User: A leucine flanked by glutamates sits on a helix of my target, a bacterial YdcH family protein. What does a minibinder need at this site?

Target: MDMSAADPVRDELLKNNQEFRELVHQHEEHEKRLSELQHLSFPSDEEQLEETALKRQKLAIKDEIYAMMHHAQAGH

Starting binder: SVVIEVRGLSEADAEIVVRVVIRLAVPPEARSRVSTRIEPSPDGNPNDWRVTWNLDPADFGGMTREEIRELLQGAATLFVEIYARRKRRRRARQ

Here is the predicted structure of the unmutated complex.
């Protein structure tokens, strides 16, 4: 399943599930911040830690998004 | 208040970890209402720190103080491991 493409299950969850909308928003905010950090030429120790930690959180959020979509498909 | 442990770092590095915990584990709307104090751990190890968090559980979506403590401790433990590993690799290359 693709989080950014047209997908009826994703569209239904976005319409009807506040928790799902919050996860998708959080994923998008993490993507933005990660892009900013990855463009730094000489990141500080704090920025390097934040980048690595964001990569871990983004993966966990993505897994939860897919789990919710899979559950919604099984419950048709 | 909520108390967590940060182990195996200088005070300056513990401060870095705590700032990243705030950014990534504290809800954005609550960050300005959270404050921390970093003190030597009572366990006698000079690189172990006790971090006291002044926070309002109402800002954490119905979590108990102990659930908040576990959230913050888990984030700190992970970030300490990431940070210490990076520092060791950089030192070895110098």

Reply: That leucine, the target's Leu49, lies against helices 1 and 3 of the 94-residue binder. All structures and binding effects here are computed predictions, not experimental findings.

User: Would a binder with glutamine in place of Arg23 and aspartate in place of Leu24 beat the start?

Reply: Probably not; it is predicted to fall short. On helix 1, Arg23 forms salt bridges with the target's Glu46 and Glu50, while Leu24 rests on its Ala53, Leu54 and Gln57. The variant has no reliable placement. Lost charge pairing or lost nonpolar packing could be responsible.

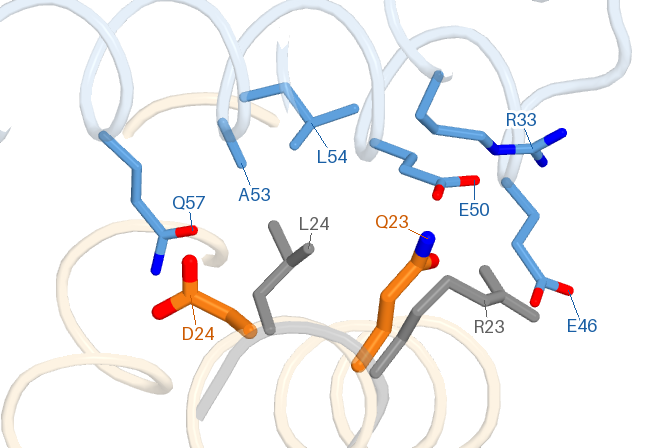
Glutamine in place of Arg23 and aspartate in place of Leu24, overlaid on the earlier pose, with old side chains gray, new ones orange, and target residues including Glu50 and Ala53 blue. In every panel, a dashed line is a polar contact in that particular model; the discussion ignores those that don't recur across predictions.

User: Does phenylalanine in place of Leu24 make a weaker or stronger partner?

Reply: Far weaker, by prediction. No dependable pose emerges, but the ring may be too bulky for leucine's spot against the target's Ala53, Leu54 and Gln57.

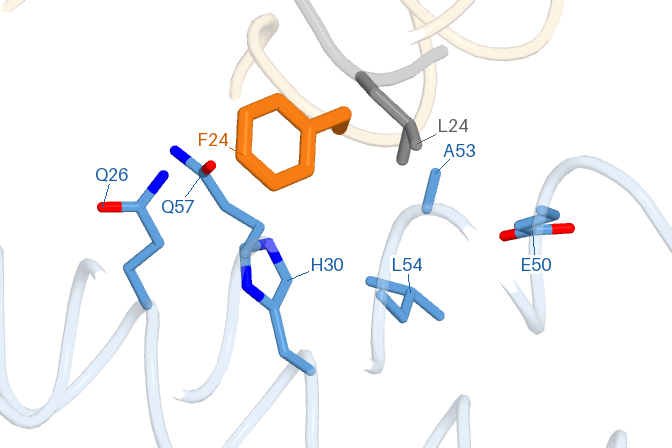
Phenylalanine in place of Leu24, near target Ala53, Leu54 and Gln57.

User: Rate tyrosine in place of Phe79 for affinity.

Reply: Positive, as modelled, so it carries forward. This helix 3 ring still covers the target's Leu49 and Ala53, and an added hydrogen bond to its Gln57 may explain the gain, despite some lost packing by binder Val20 and Leu24.

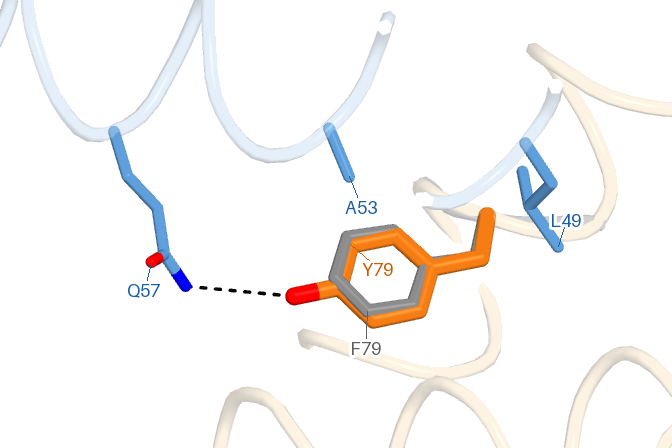
Tyrosine in place of Phe79, near target Leu49, Ala53 and Gln57.

User: Claim: valine in place of Leu24, with alanine in place of Glu29, improves on that binder. Agree?

Reply: Agree; it is predicted to bind better, and both stay. Valine keeps the target's Ala53 and Leu54, trades packing on Glu50 for Gln57, and shifts its backbone hydrogen bond from Gln57 to His30. On helix 2, alanine grazes the target's Glu22, where glutamate had no steady partner. A snugger fit or less negative charge could be helping.

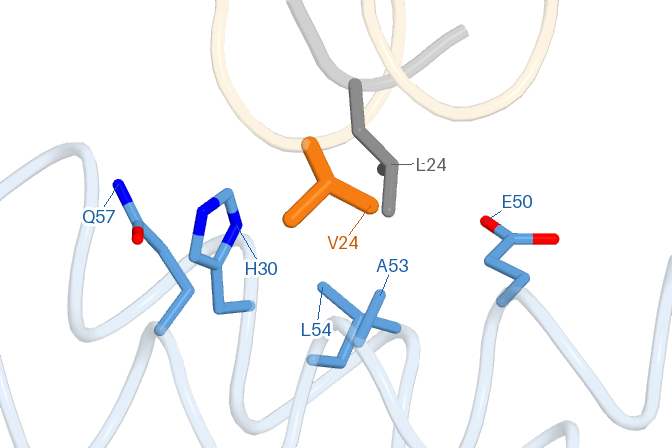
Valine in place of Leu24, near target His30, Ala53, Leu54 and Gln57.

User: Would tyrosine in place of Pro28 beat the best design so far?

Reply: Probably not; they are predicted to be even, so proline stays. This helix 2 proline touches the target's His25 and Gln26. Tyrosine keeps only His25, and binder Arg31 loses a salt bridge to the target's Glu29, apparently at little cost.

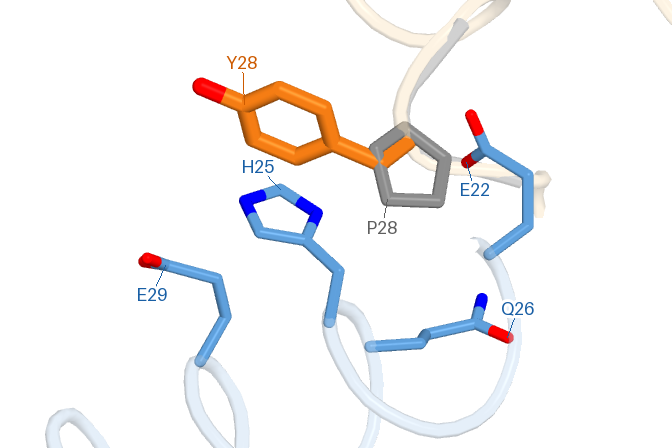
Tyrosine in place of Pro28, near target His25 and Gln26.

User: Is the binder weaker or stronger with serine in place of Ala29?

Reply: Neither, as modelled. Both small side chains just brush the target's Glu22, so the hydroxyl seems to add little. Alanine stays.

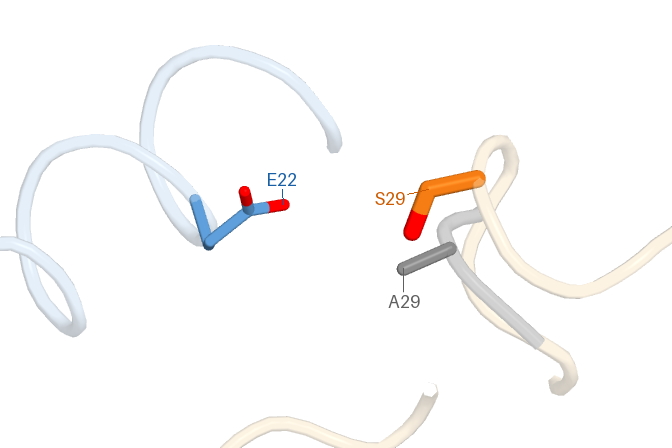
Serine in place of Ala29, near target Glu22.

User: How do tyrosine in place of Ile16 and histidine in place of Arg23 rate together?

Reply: Strongly negative for predicted affinity. Ile16, on helix 1, leans on the target's Glu46, and Arg23 pairs with that glutamate and Glu50. The variant cannot be placed reliably. Shorter, mostly neutral histidine probably pairs poorly, though tyrosine's bulk may also matter.

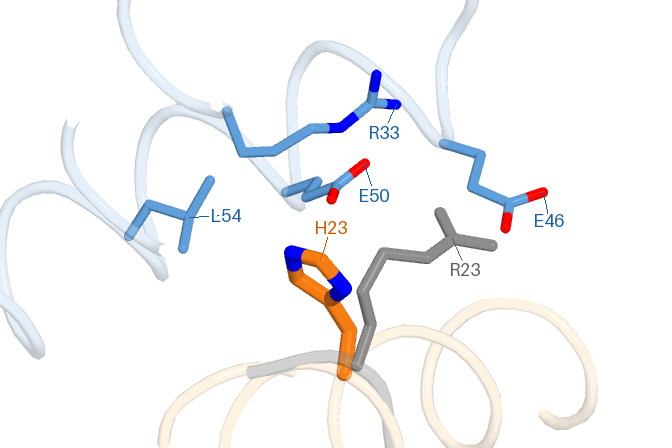
Histidine in place of Arg23, overlaid on the earlier pose near target Glu46 and Glu50.

User: Leucine in place of Ile82 makes a better binder: agree or disagree?

Reply: Disagree; computed binding is about equal, and isoleucine stays. This helix 3 position keeps the target's Thr52 and exchanges its Leu49 for Arg56, seemingly an even trade.

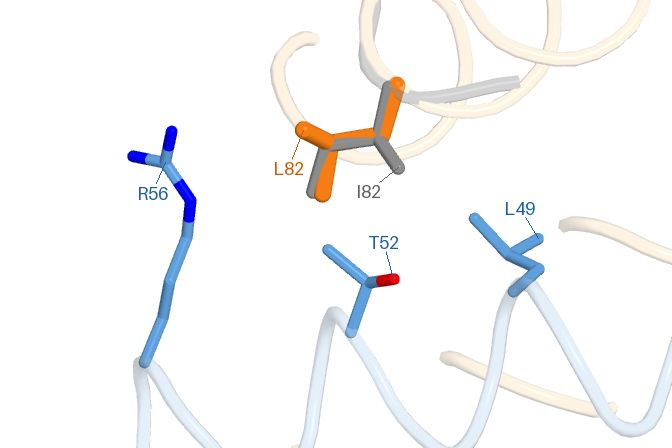
Leucine in place of Ile82, near target Leu49, Thr52 and Arg56.

User: If built, would a variant with glutamine in place of Ala25 and methionine in place of Arg86 come out ahead?

Reply: Most likely yes, the predictions say, and both carry forward. On helix 1, glutamine hydrogen-bonds to the target's Gln57, where alanine had no lasting contact. On helix 3, methionine gives up arginine's hydrogen bond to the target's Gln48 but lies across its Asp45, Gln48 and Leu49. Either substitution could supply the gain.

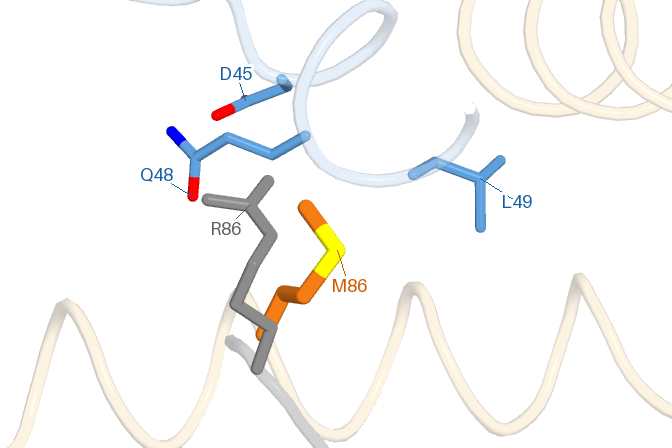
Methionine in place of Arg86, near target Asp45, Gln48 and Leu49.

User: Does glutamate in place of Leu78 weaken or strengthen that binder?

Reply: Apparently neither, in the model, so leucine stays. On helix 3, packing against the target's Arg56 becomes a salt bridge, and binder Arg19 and Ile82 gain some packing. The cost of pulling water off the charges may cancel the benefit.

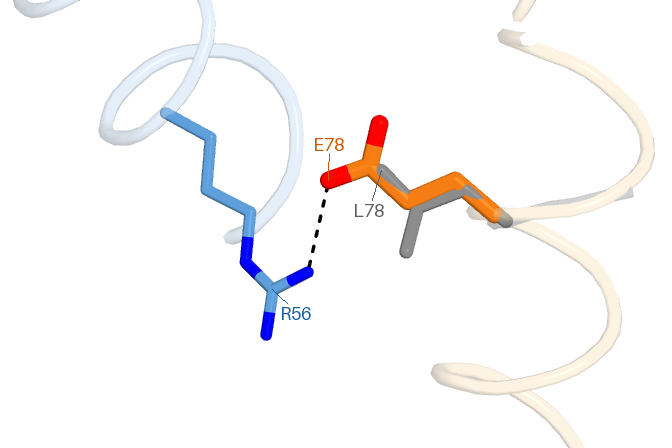
Glutamate in place of Leu78, near target Arg56.

User: Rate aspartate in place of Arg50 together with arginine in place of Met86.

Reply: Strongly negative for expected affinity, with no trustworthy pose. Methionine's packing on the target's Asp45, Gln48 and Leu49 is given up, but earlier designs tolerate arginine there, and binder Arg50, on strand 3, has no steady target contact. The contacts don't explain so large a drop.

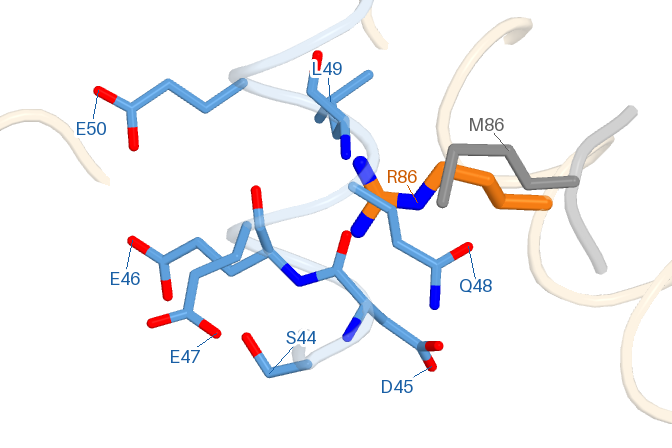
Arginine in place of Met86, overlaid on the earlier pose near target Asp45, Gln48 and Leu49.

User: Claim: asparagine in place of Pro28, plus valine in place of Tyr83, binds better. Agree?

Reply: Disagree; it is predicted to be about equal, and neither is kept. Proline here rests on the target's His25 and Glu29, while asparagine only skims the latter. On helix 3, valine loses the target's Asp45 but retains Leu49, perhaps the contact that matters more.

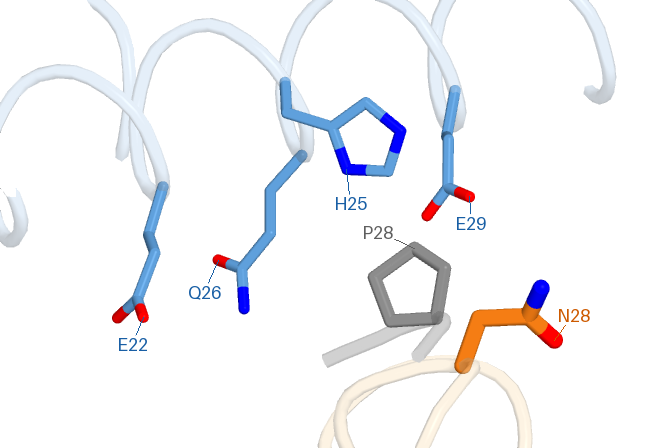
Asparagine in place of Pro28, near target His25 and Glu29.

User: Would isoleucine in place of Trp53 beat the best design so far?

Reply: Probably not; modelled binding is level, so tryptophan stays. Neither residue steadily reaches the target from strand 3.

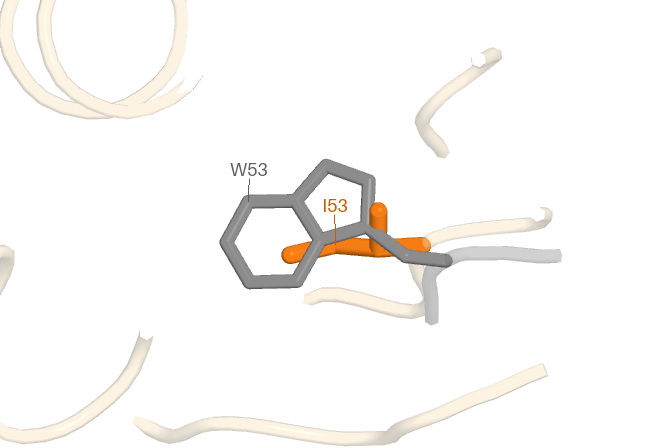
Isoleucine in place of Trp53, with no target residue close enough to draw.

User: Weaker or stronger with alanine in place of Val17 and aspartate in place of Tyr79?

Reply: Much weaker, by prediction. Position 17, on helix 1, grazes the target's Leu49 either way. Aspartate keeps Leu49 but loses the target's Ala53, as does binder Val24, and Pro28 leaves the target's His25. Putting a charge on this nonpolar patch is a plausible cause, though alanine may contribute.

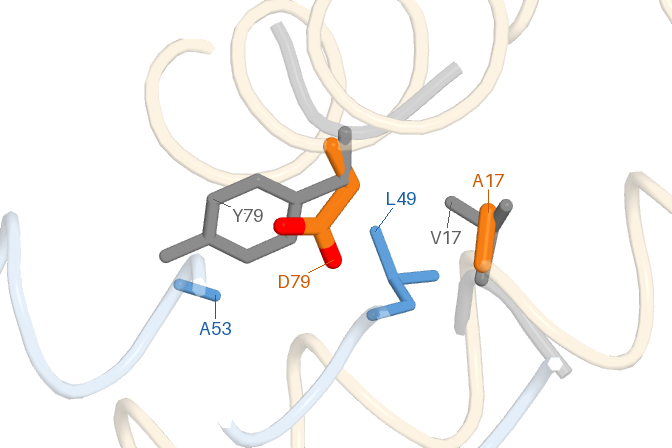
Alanine in place of Val17 and aspartate in place of Tyr79, near target Leu49 and Ala53.

User: Positive, negative or null: asparagine in place of Val20, with histidine in place of Arg23?

Reply: Sharply negative, as computed. Asparagine keeps valine's contacts with the target's Leu49 and Glu50, and both new helix 1 residues hydrogen-bond to Glu50, asparagine to its backbone. Arginine's salt bridges vanish, however, and neutral hydrogen bonds may be poor compensation. A polar group beside Leu49 could also hurt.

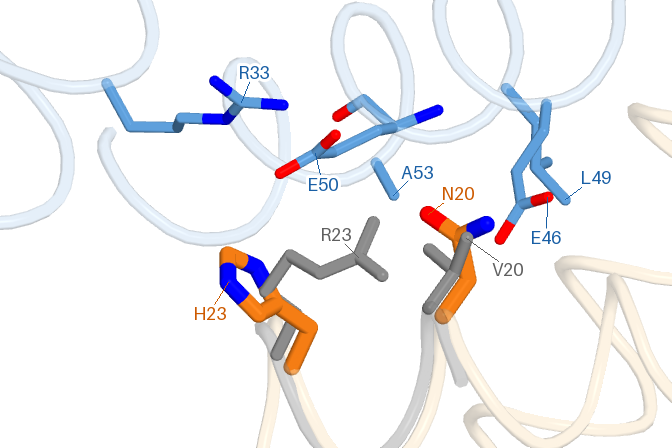
Asparagine in place of Val20 and histidine in place of Arg23, near target Glu46, Leu49 and Glu50.

User: Leucine in place of Val20 improves binding: agree or disagree?

Reply: Disagree; it is expected to bind worse. Leucine adds the target's Ala53 to valine's contacts with Leu49 and Glu50, but its extra bulk may crowd the interface.

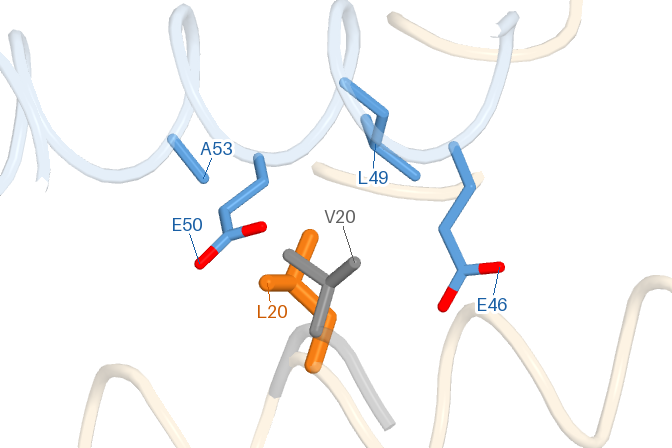
Leucine in place of Val20, near target Leu49, Glu50 and Ala53.

User: Would aspartate in place of Arg23, with phenylalanine in place of Leu78, come out ahead?

Reply: Probably not; predicted binding is weaker. Phenylalanine rests on the target's Arg56 as leucine does. Aspartate faces the target's Glu46 and Glu50 with like charge, so repulsion replacing salt bridges is the likelier cause.

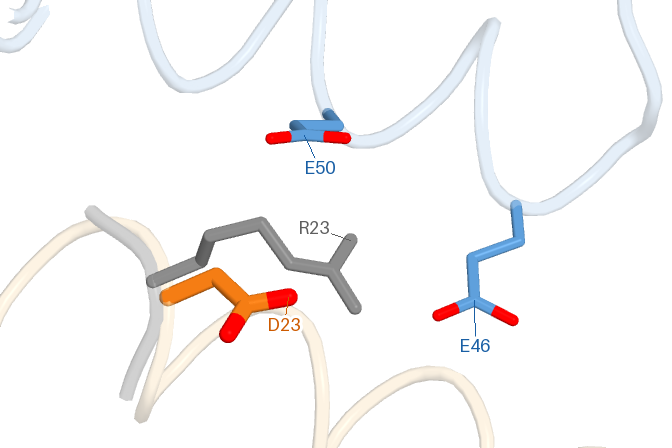
Aspartate in place of Arg23, near target Glu46 and Glu50.

User: Which design ranks highest overall?

Reply: The one combining Val24, Gln25, Ala29, Tyr79 and Met86, predicted to bind far better than the start through a confidently modelled interface: SVVIEVRGLSEADAEIVVRVVIRVQVPPAARSRVSTRIEPSPDGNPNDWRVTWNLDPADFGGMTREEIRELLQGAATLYVEIYARMKRRRRARQ

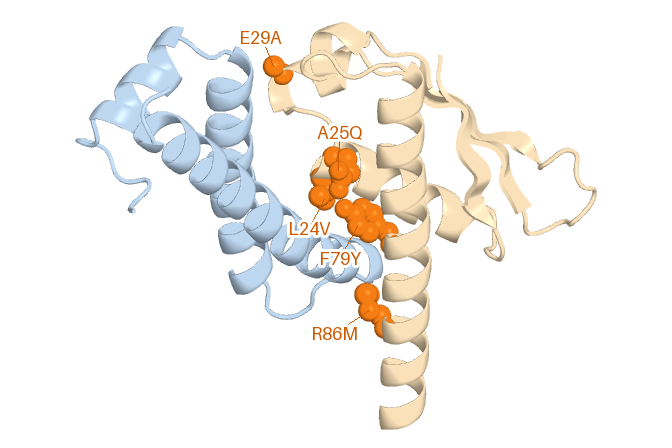
The final complex, with the target pale blue, the binder pale orange and side chains that differ from the start as orange spheres.

User: What does this target want from a binder?

Reply: The predictions favor nonpolar cover for the target's Leu49 and Ala53, bordered by positive charge. On binder helix 1, that means compact valines at 20 and 24, with Arg19 and Arg23 facing the target's glutamates. On helix 3, it means tyrosine at 79, though its hydrogen bond does not persist in later models, nonpolar packing at 82 and 83, and Lys87 and Arg90 beside the target's Asp45. Binder Gln25 and Met86 are favored as a pair, as are Val24 and Ala29, while positions 28, 53 and 78 seem tolerant.

The predictions argue against extra bulk at 20 or 24 and, from paired substitutions only, against replacing Arg23 or putting aspartate at 24 or 79.